The starting design is a nanobody that rests its three binding loops, CDR1 to CDR3, against the loops of a low-complexity protein from Deltaproteobacteria. All structures and binding outcomes here are computed, not measured in a lab.

The target, possibly one domain of that protein: MAELNKDKFEEMVRNGEITPNVSLNGLDLRESNLRSAFLVGANMSGSKLQNSNLACANLESADLEGADLRGCNLSYTSFRNANLKNANLKKAYFEYTDFRGANLQGTNFEDTSGQKIV

The starting nanobody: EVQLVESGGGLVQPGGSLRLSCTTSTSLLKLDLMGWYRQAPGKQRELVASILLSGRTYYADSMKGRFTISRDNARNTVFLEMNNLTTEDTAVYYCNARNYPGLFEDYNYWGQGTQVTVSS

Folding the sequences together gives this model.
């Protein structure tokens, strides 16, 4: 992982090469295309994800404590049982976004938009 | 361009069952999301069920276990199994495919619809 960057990670996502519980701490993923990504159990605490496309992604049980998700597309994204403590979702877009069981303590939901949240 | 063709609609008595099919012109593996919507006369089109590429499903609350969405990737077909139908389920049912190629890009493809009529 020492040479993992945004472009390489996006390629791995497209090719289905991401394993459960992958560690992504410290990776700058701003403006990435992660649609339909399999990120179950991923360690993404403190990660920079501003303005990324996470539509249809599975982040079940992921650790996103303190992560910056401002401006993300979270349509059909699953955060089931994920840790979103102190995460920043300001201006994120929701459509059937699943937060069941997630830790939302301190999570910033300012100026969010969209339709149904599950 | 993705073409969607629905079939399986028709007339059914209350309590009856129907299975709708939607065949796509492209591989289902290239589509982020498939869904079924319905529109009754004088009402807005509403979501019935969605199925993701991963197989994860979502159902509108009013369907409460009566409807099951499924997919057959080998045949490029998505199904809606509808059980315990009531007159309230009378509507045109539309197949939908969605892709999210970019952050604010949300492409929708619609079939022509198939009529379901629940009547004594």
């Amino acid at each position: 992982m020492a040479e993992l960057n945004k472009d390489k990670f996006e390629e791995m996502v497209r090719n289905g090469e991401i394993t459960p519980n992958v560690s992504l701490n410290g990776l700058d993923l701003r403006e990435s295309n992660l649609r339909s990504a399999f990120l179950v159990g991923a360690n993404m605490s403190g990660s920079k994800l501003q303005n990324s496309n996470l539509a249809c992604a599975n982040l079940e049980s992921a650790d996103l404590e303190g992560a910056d998700l401002r401006g993300c597309n979270l349509s059909y994204t699953s955060f089931r049982n994920a840790n979103l403590k102190n995460a920043n979702l300001k201006k994120a877009y929701f459509e059937y976004t699943d937060f069941r069981g997630a830790n939302l303590q301190g999570t910033n939901f300012e100026d969010t938009s969209g339709q149904k949240i599950v | 361009e993705v073409q969607l063709v629905e079939s399986g609609g028709g007339l059914v008595q209350p309590g009856g069952s129907l299975r709708l099919s939607c065949t796509t012109s492209t591989s289902l593996l290239k589509l982020d999301l498939m869904g079924w919507y319905r529109q009754a006369p004088g009402k807005q089109r509403e979501l019935v069920a969605s199925i993701l590429l991963s197989g994860r499903t979502y159902y509108a609350d009013s369907m409460k276990g009566r409807f099951t969405i499924s997919r057959d990737n080998a045949r490029n077909t998505v199904f809606l199994e509808m059980n315990n139908l009531t007159t309230e389920d009378t509507a045109v049912y539309y197949c939908n495919a969605r892709n999210y190629p970019g952050l604010f890009e949300d492409y929708n493809y619609w079939g022509q619809g198939t009529q379901v009529t629940v009547s004594s």

Numbering runs sequentially along each chain, not by an antibody scheme. The binder's D32 forms a salt bridge with target R35, while its L33, S50, L52 and Y58 surround target Y76. In CDR3, Y100 lies against target A55, C56 and S75, and the backbone from there to L103 hydrogen-bonds to target asparagines. Every change is made to the binder, in the best design so far, called the template.

What happens with L31F in CDR1 and L52T in CDR2?

Prediction: The design ranks higher and becomes the template. Position 31 has no lasting target contact either way, and the smaller threonine only grazes target C56 and Y76, where leucine packed. Binder D32 and L33 gain packing against target R35 and C56 respectively, so CDR1 may settle closer.

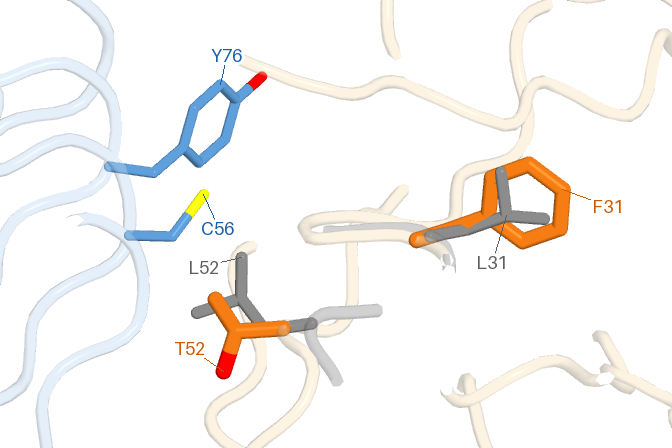
L52T and L31F with target C56 and Y76; old side chains are gray, new ones orange and target residues blue. These views use one predicted model apiece and draw its polar contacts as dashes; only those that persist from model to model count as bonds in the text.

How do two amides fare, D32Q in CDR1 and Y100N in CDR3?

Prediction: They rank far lower, and no reliable binding pose emerges. Glutamine lacks the charge that pairs D32 with target R35, and asparagine lacks the ring that covers target A55, C56 and S75. Either loss could be responsible.

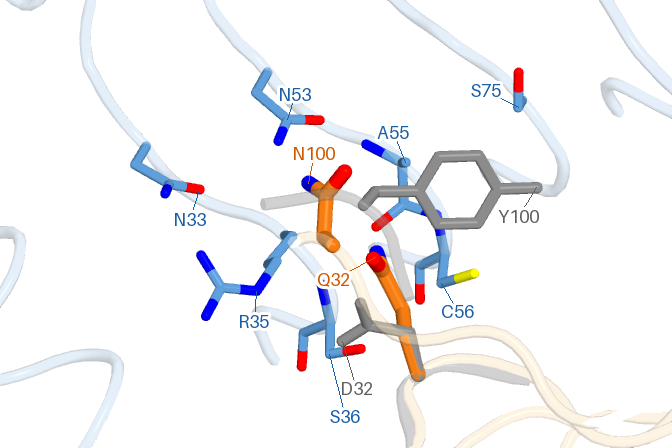
Y100N and D32Q laid onto the template's pose, near target R35, S36, A55 and C56.

What if Y100N comes with D32I instead?

Prediction: This pair is predicted to be severely damaging, and the binder's placement is uncertain. Isoleucine's hydrocarbon side chain can supply neither the salt bridge nor aspartate's hydrogen bond to target S36, though the shared Y100N might explain both results.

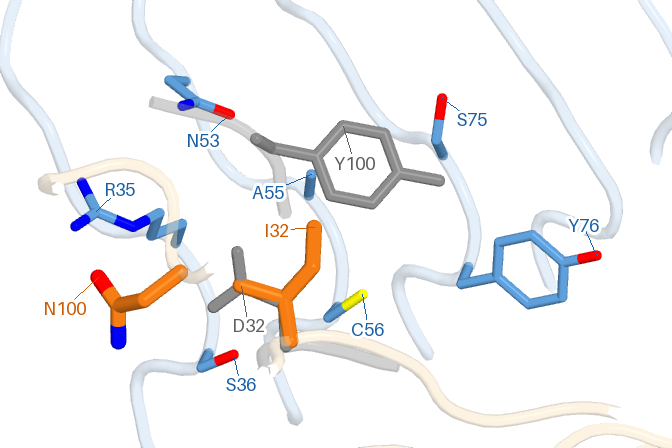
Y100N and D32I overlaid on the template's pose, with target R35, S36, C56 and S75.

What comes of L33V in CDR1 together with Y100W?

Prediction: The changes are predicted to be tolerated, ranking about level with the template, which stays. Valine keeps contact with target Y76 but no longer reaches target C56. Tryptophan preserves tyrosine's packing and backbone hydrogen bond to target N53 and adds contact with target Y76, suggesting room for a larger ring.

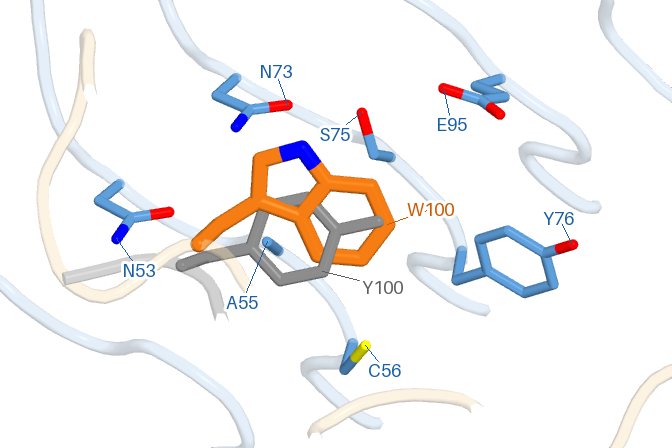
Y100W among target N53, A55, C56, S75 and Y76.

How about S54G in CDR2 and Y107D in CDR3?

Prediction: The design is superior by the score, and both changes carry forward. Neither position touches the target consistently, before or after, so the contacts do not explain the gain.

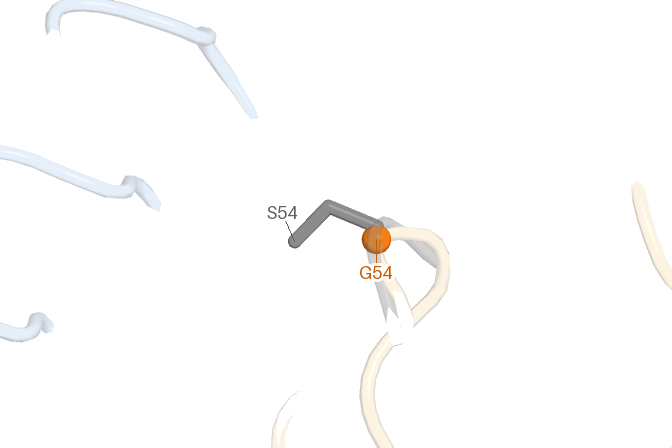
S54G, with no target residue near enough to draw.

Where do R56E and Y58N, both in CDR2, leave the design?

Prediction: It ranks far lower, without a dependable pose. In the template, R56 hydrogen-bonds to the backbone of target C56, A57 and Y76, and Y58 leans on target Y76 and Y96. Glutamate cannot donate those bonds and asparagine offers little nonpolar surface, so both may contribute.

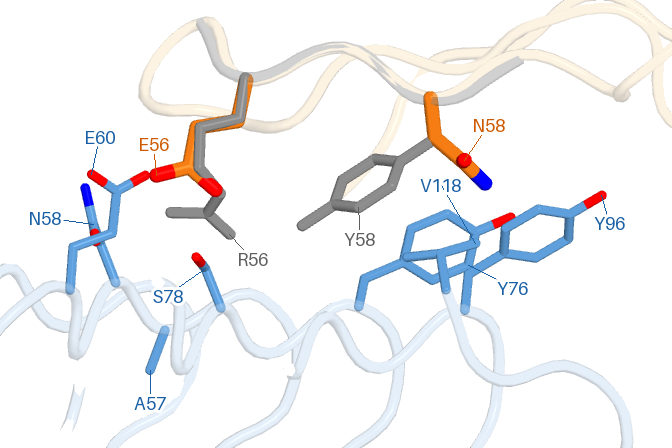
R56E and Y58N laid onto the template's pose, near target A57, E60, Y76 and Y96.

What does Y58V do alongside N108D in CDR3?

Prediction: The pair is predicted to be advantageous and joins the template. Valine still meets target Y76 and Y96, so a ring seems unnecessary here, and position 108 makes no persistent contact. Binder R56 trades its bonds to target C56 and A57 for one to the backbone of target Y96 and a salt bridge with target D98, a plausible source of the gain.

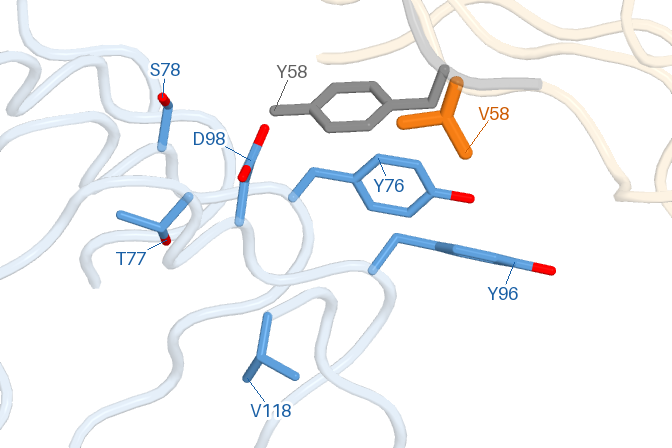
Y58V beside target Y76, Y96 and D98.

What follows from T52Q and Y100S?

Prediction: They are predicted to destabilize the complex greatly. Glutamine adds a hydrogen bond to the backbone of target Y76, and serine bonds to target N53, but tyrosine's packing disappears. The pose shifts and binder S50 loses its hold on target Y76. Added polar contacts apparently cannot make up the difference.

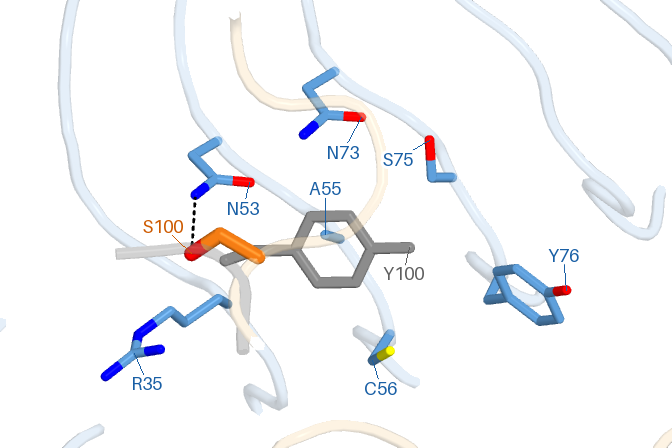
Y100S with target N53, A55, C56 and S75.

How do two phenylalanines in CDR3, Y100F and L103F, compare?

Prediction: The design is far inferior by the score. F100 retains tyrosine's packing, whereas F103 loses leucine's packing and backbone hydrogen bond with target N73. That points toward a poor fit at 103, although the missing hydroxyl at 100 could also matter.

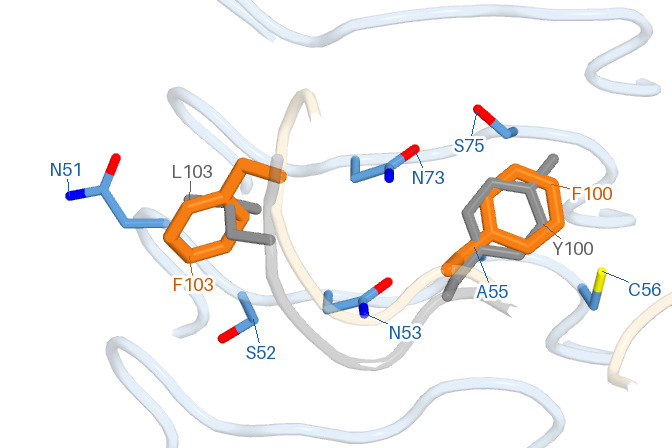
Y100F and L103F with target N51, S52, A55, C56 and N73.

What about S50I in CDR2 with Y100L?

Prediction: This design ranks far lower. Isoleucine touches target Y76 but cannot keep serine's hydrogen bond to it, and leucine covers target A55 without reaching C56 or S75. The salt bridge from binder R56 to target D98 also goes. Nonpolar character alone seems a poor substitute for shape and hydrogen bonding.

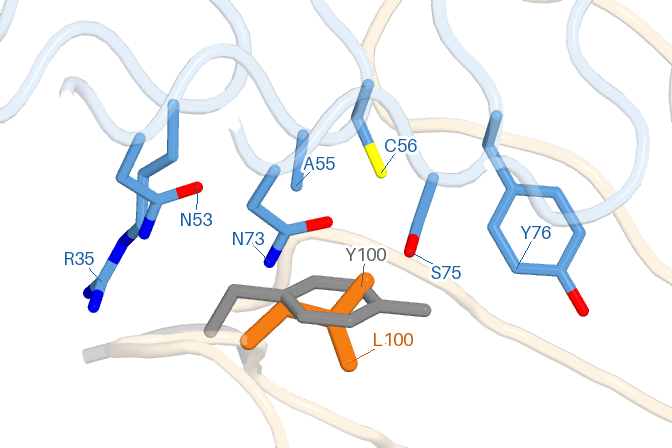
Y100L near target A55, C56, S75 and Y76.

What is the effect of D32G with Y100E?

Prediction: The changes are predicted to be very damaging, leaving no trustworthy pose. Glycine removes the side chain that engages target R35 and S36, while glutamate puts a charge where a ring was packed, probably at a cost.

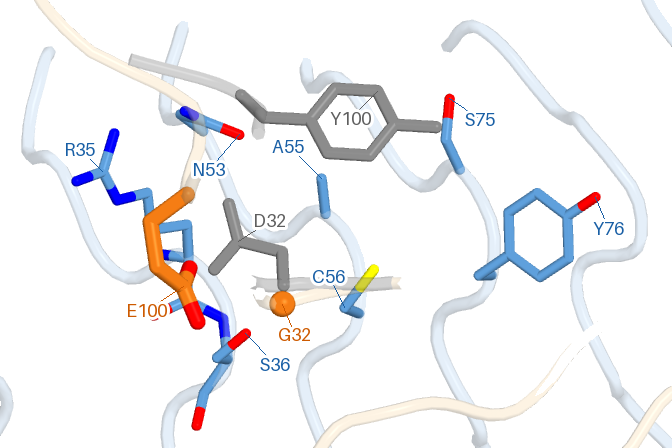
Y100E and D32G overlaid on the template's pose, with target R35, S36, A55 and C56.

How does the binder take V58S and the CDR3 change P101L?

Prediction: It ranks far lower and cannot be placed with confidence. Serine offers less nonpolar surface to target Y76 and Y96. Proline, whose backbone bonds to target N33, may also hold CDR3 in a shape that leucine does not.

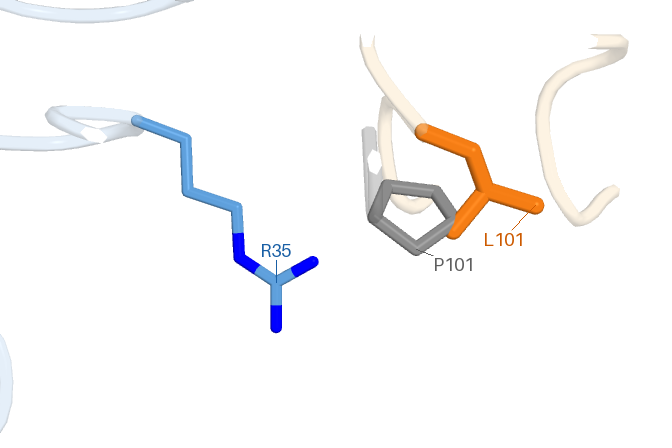
P101L laid onto the template's pose, near target R35.

What happens with two branched side chains, D32T and Y100I?

Prediction: A large destabilization is predicted, and the pose is unresolved. Threonine can hydrogen-bond but has no charge for target R35, and isoleucine is unlikely to span target A55, C56 and S75 as a flat ring does.

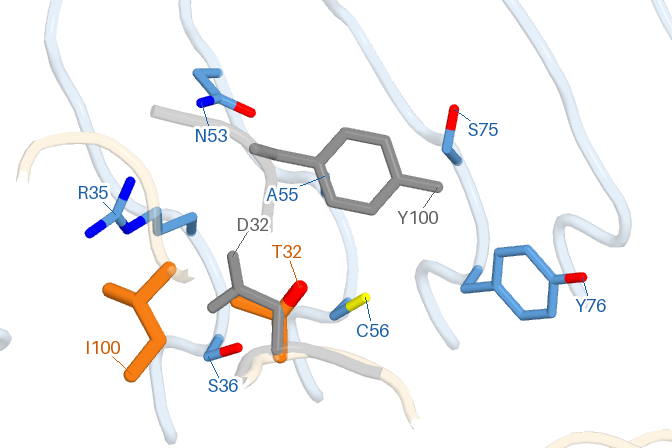
Y100I and D32T overlaid on the template's pose, with target R35, A55, C56 and S75.

Where do T52P and V58R land?

Prediction: They rank lower than the template. Arginine hydrogen-bonds to the backbone of target Y76, T77 and Y96 but gives up packing against the last, and proline only brushes target C56. Binder S50 and R56 lose their hydrogen bonds to this patch, so the new bonds may merely displace existing ones.

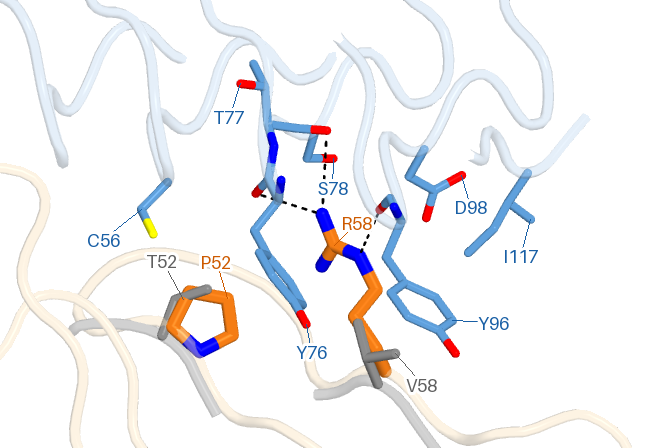
V58R and T52P with target C56, Y76, T77 and Y96.

What if L33Y accompanies L103F?

Prediction: The result is far inferior by the score, with no reliable pose. In the template, L33 fits against target C56 and Y76, and L103 against target N51, S52 and N73. Rings may be too bulky at either site.

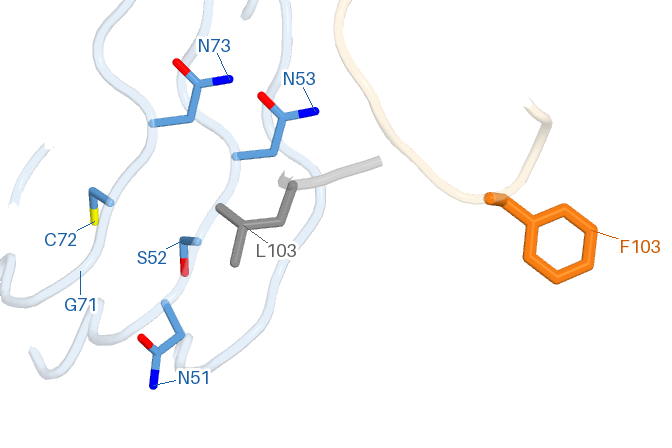
L103F laid onto the template's pose, beside target N51, S52 and N73.

How does CDR1 respond to D32Y and L33W?

Prediction: The design ranks far lower, and its position on the target is uncertain. Tyrosine removes the charge facing target R35, and tryptophan may crowd target C56 and Y76.

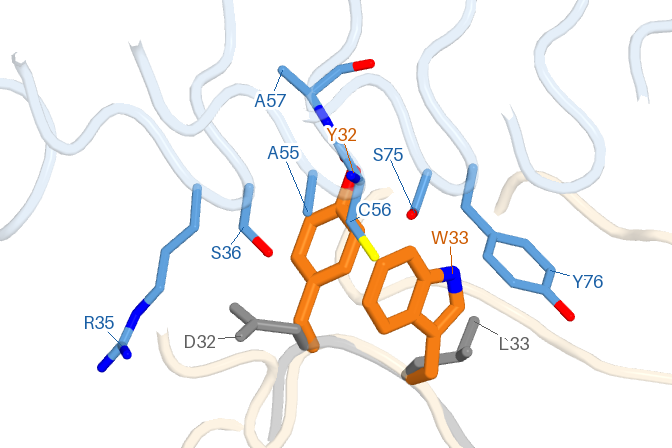
D32Y and L33W overlaid on the template's pose, with target R35, S36, C56 and Y76.

What do L33I and Y100T bring?

Prediction: They are predicted to be strongly damaging. Isoleucine keeps leucine's contacts, but threonine loses target C56 and S75, and binder D32 and T52 also lose packing. The missing ring is the likelier cause.

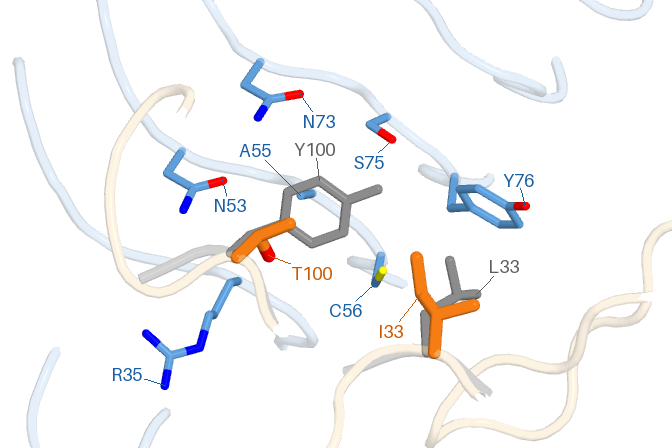
Y100T and L33I with target A55, C56, S75 and Y76.

The best design carries L31F, L52T, S54G, Y58V, Y107D and N108D. It ranks far higher than the start, and its interface is predicted with confidence.

Its sequence: EVQLVESGGGLVQPGGSLRLSCTTSTSLLKFDLMGWYRQAPGKQRELVASITLGGRTVYADSMKGRFTISRDNARNTVFLEMNNLTTEDTAVYYCNARNYPGLFEDDDYWGQGTQVTVSS

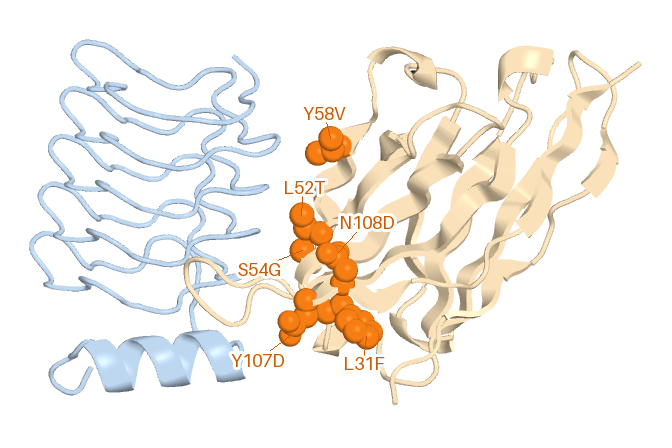
The final complex, with the target pale blue, the binder pale orange and side chains that differ from the start as orange spheres.

For this target, the predictions favor a binder with a large aromatic side chain at 100, tyrosine or tryptophan, over target A55, C56 and S75. They favor keeping P101, G102 and L103, whose backbones bond to target N33, N53 and N73. Complementary charges flank this core: binder D32 with target R35, binder R56 with target D98, and binder R98 with target E95. Around target C56, Y76 and Y96, the preferred binder side chains are modest in size: aliphatic at 33, 47 and 58, a hydrogen-bonding serine at 50 and threonine at 52.

Because the changes come in pairs, each single-position lesson is an inference. Still, the predictions argue against losing the ring at 100, removing the charge at 32, reversing it at 56, placing rings at 33 or 103, or making 58 polar. They favor leaving that core intact while trimming side chains in CDR2 and varying positions that make no regular contact with the target.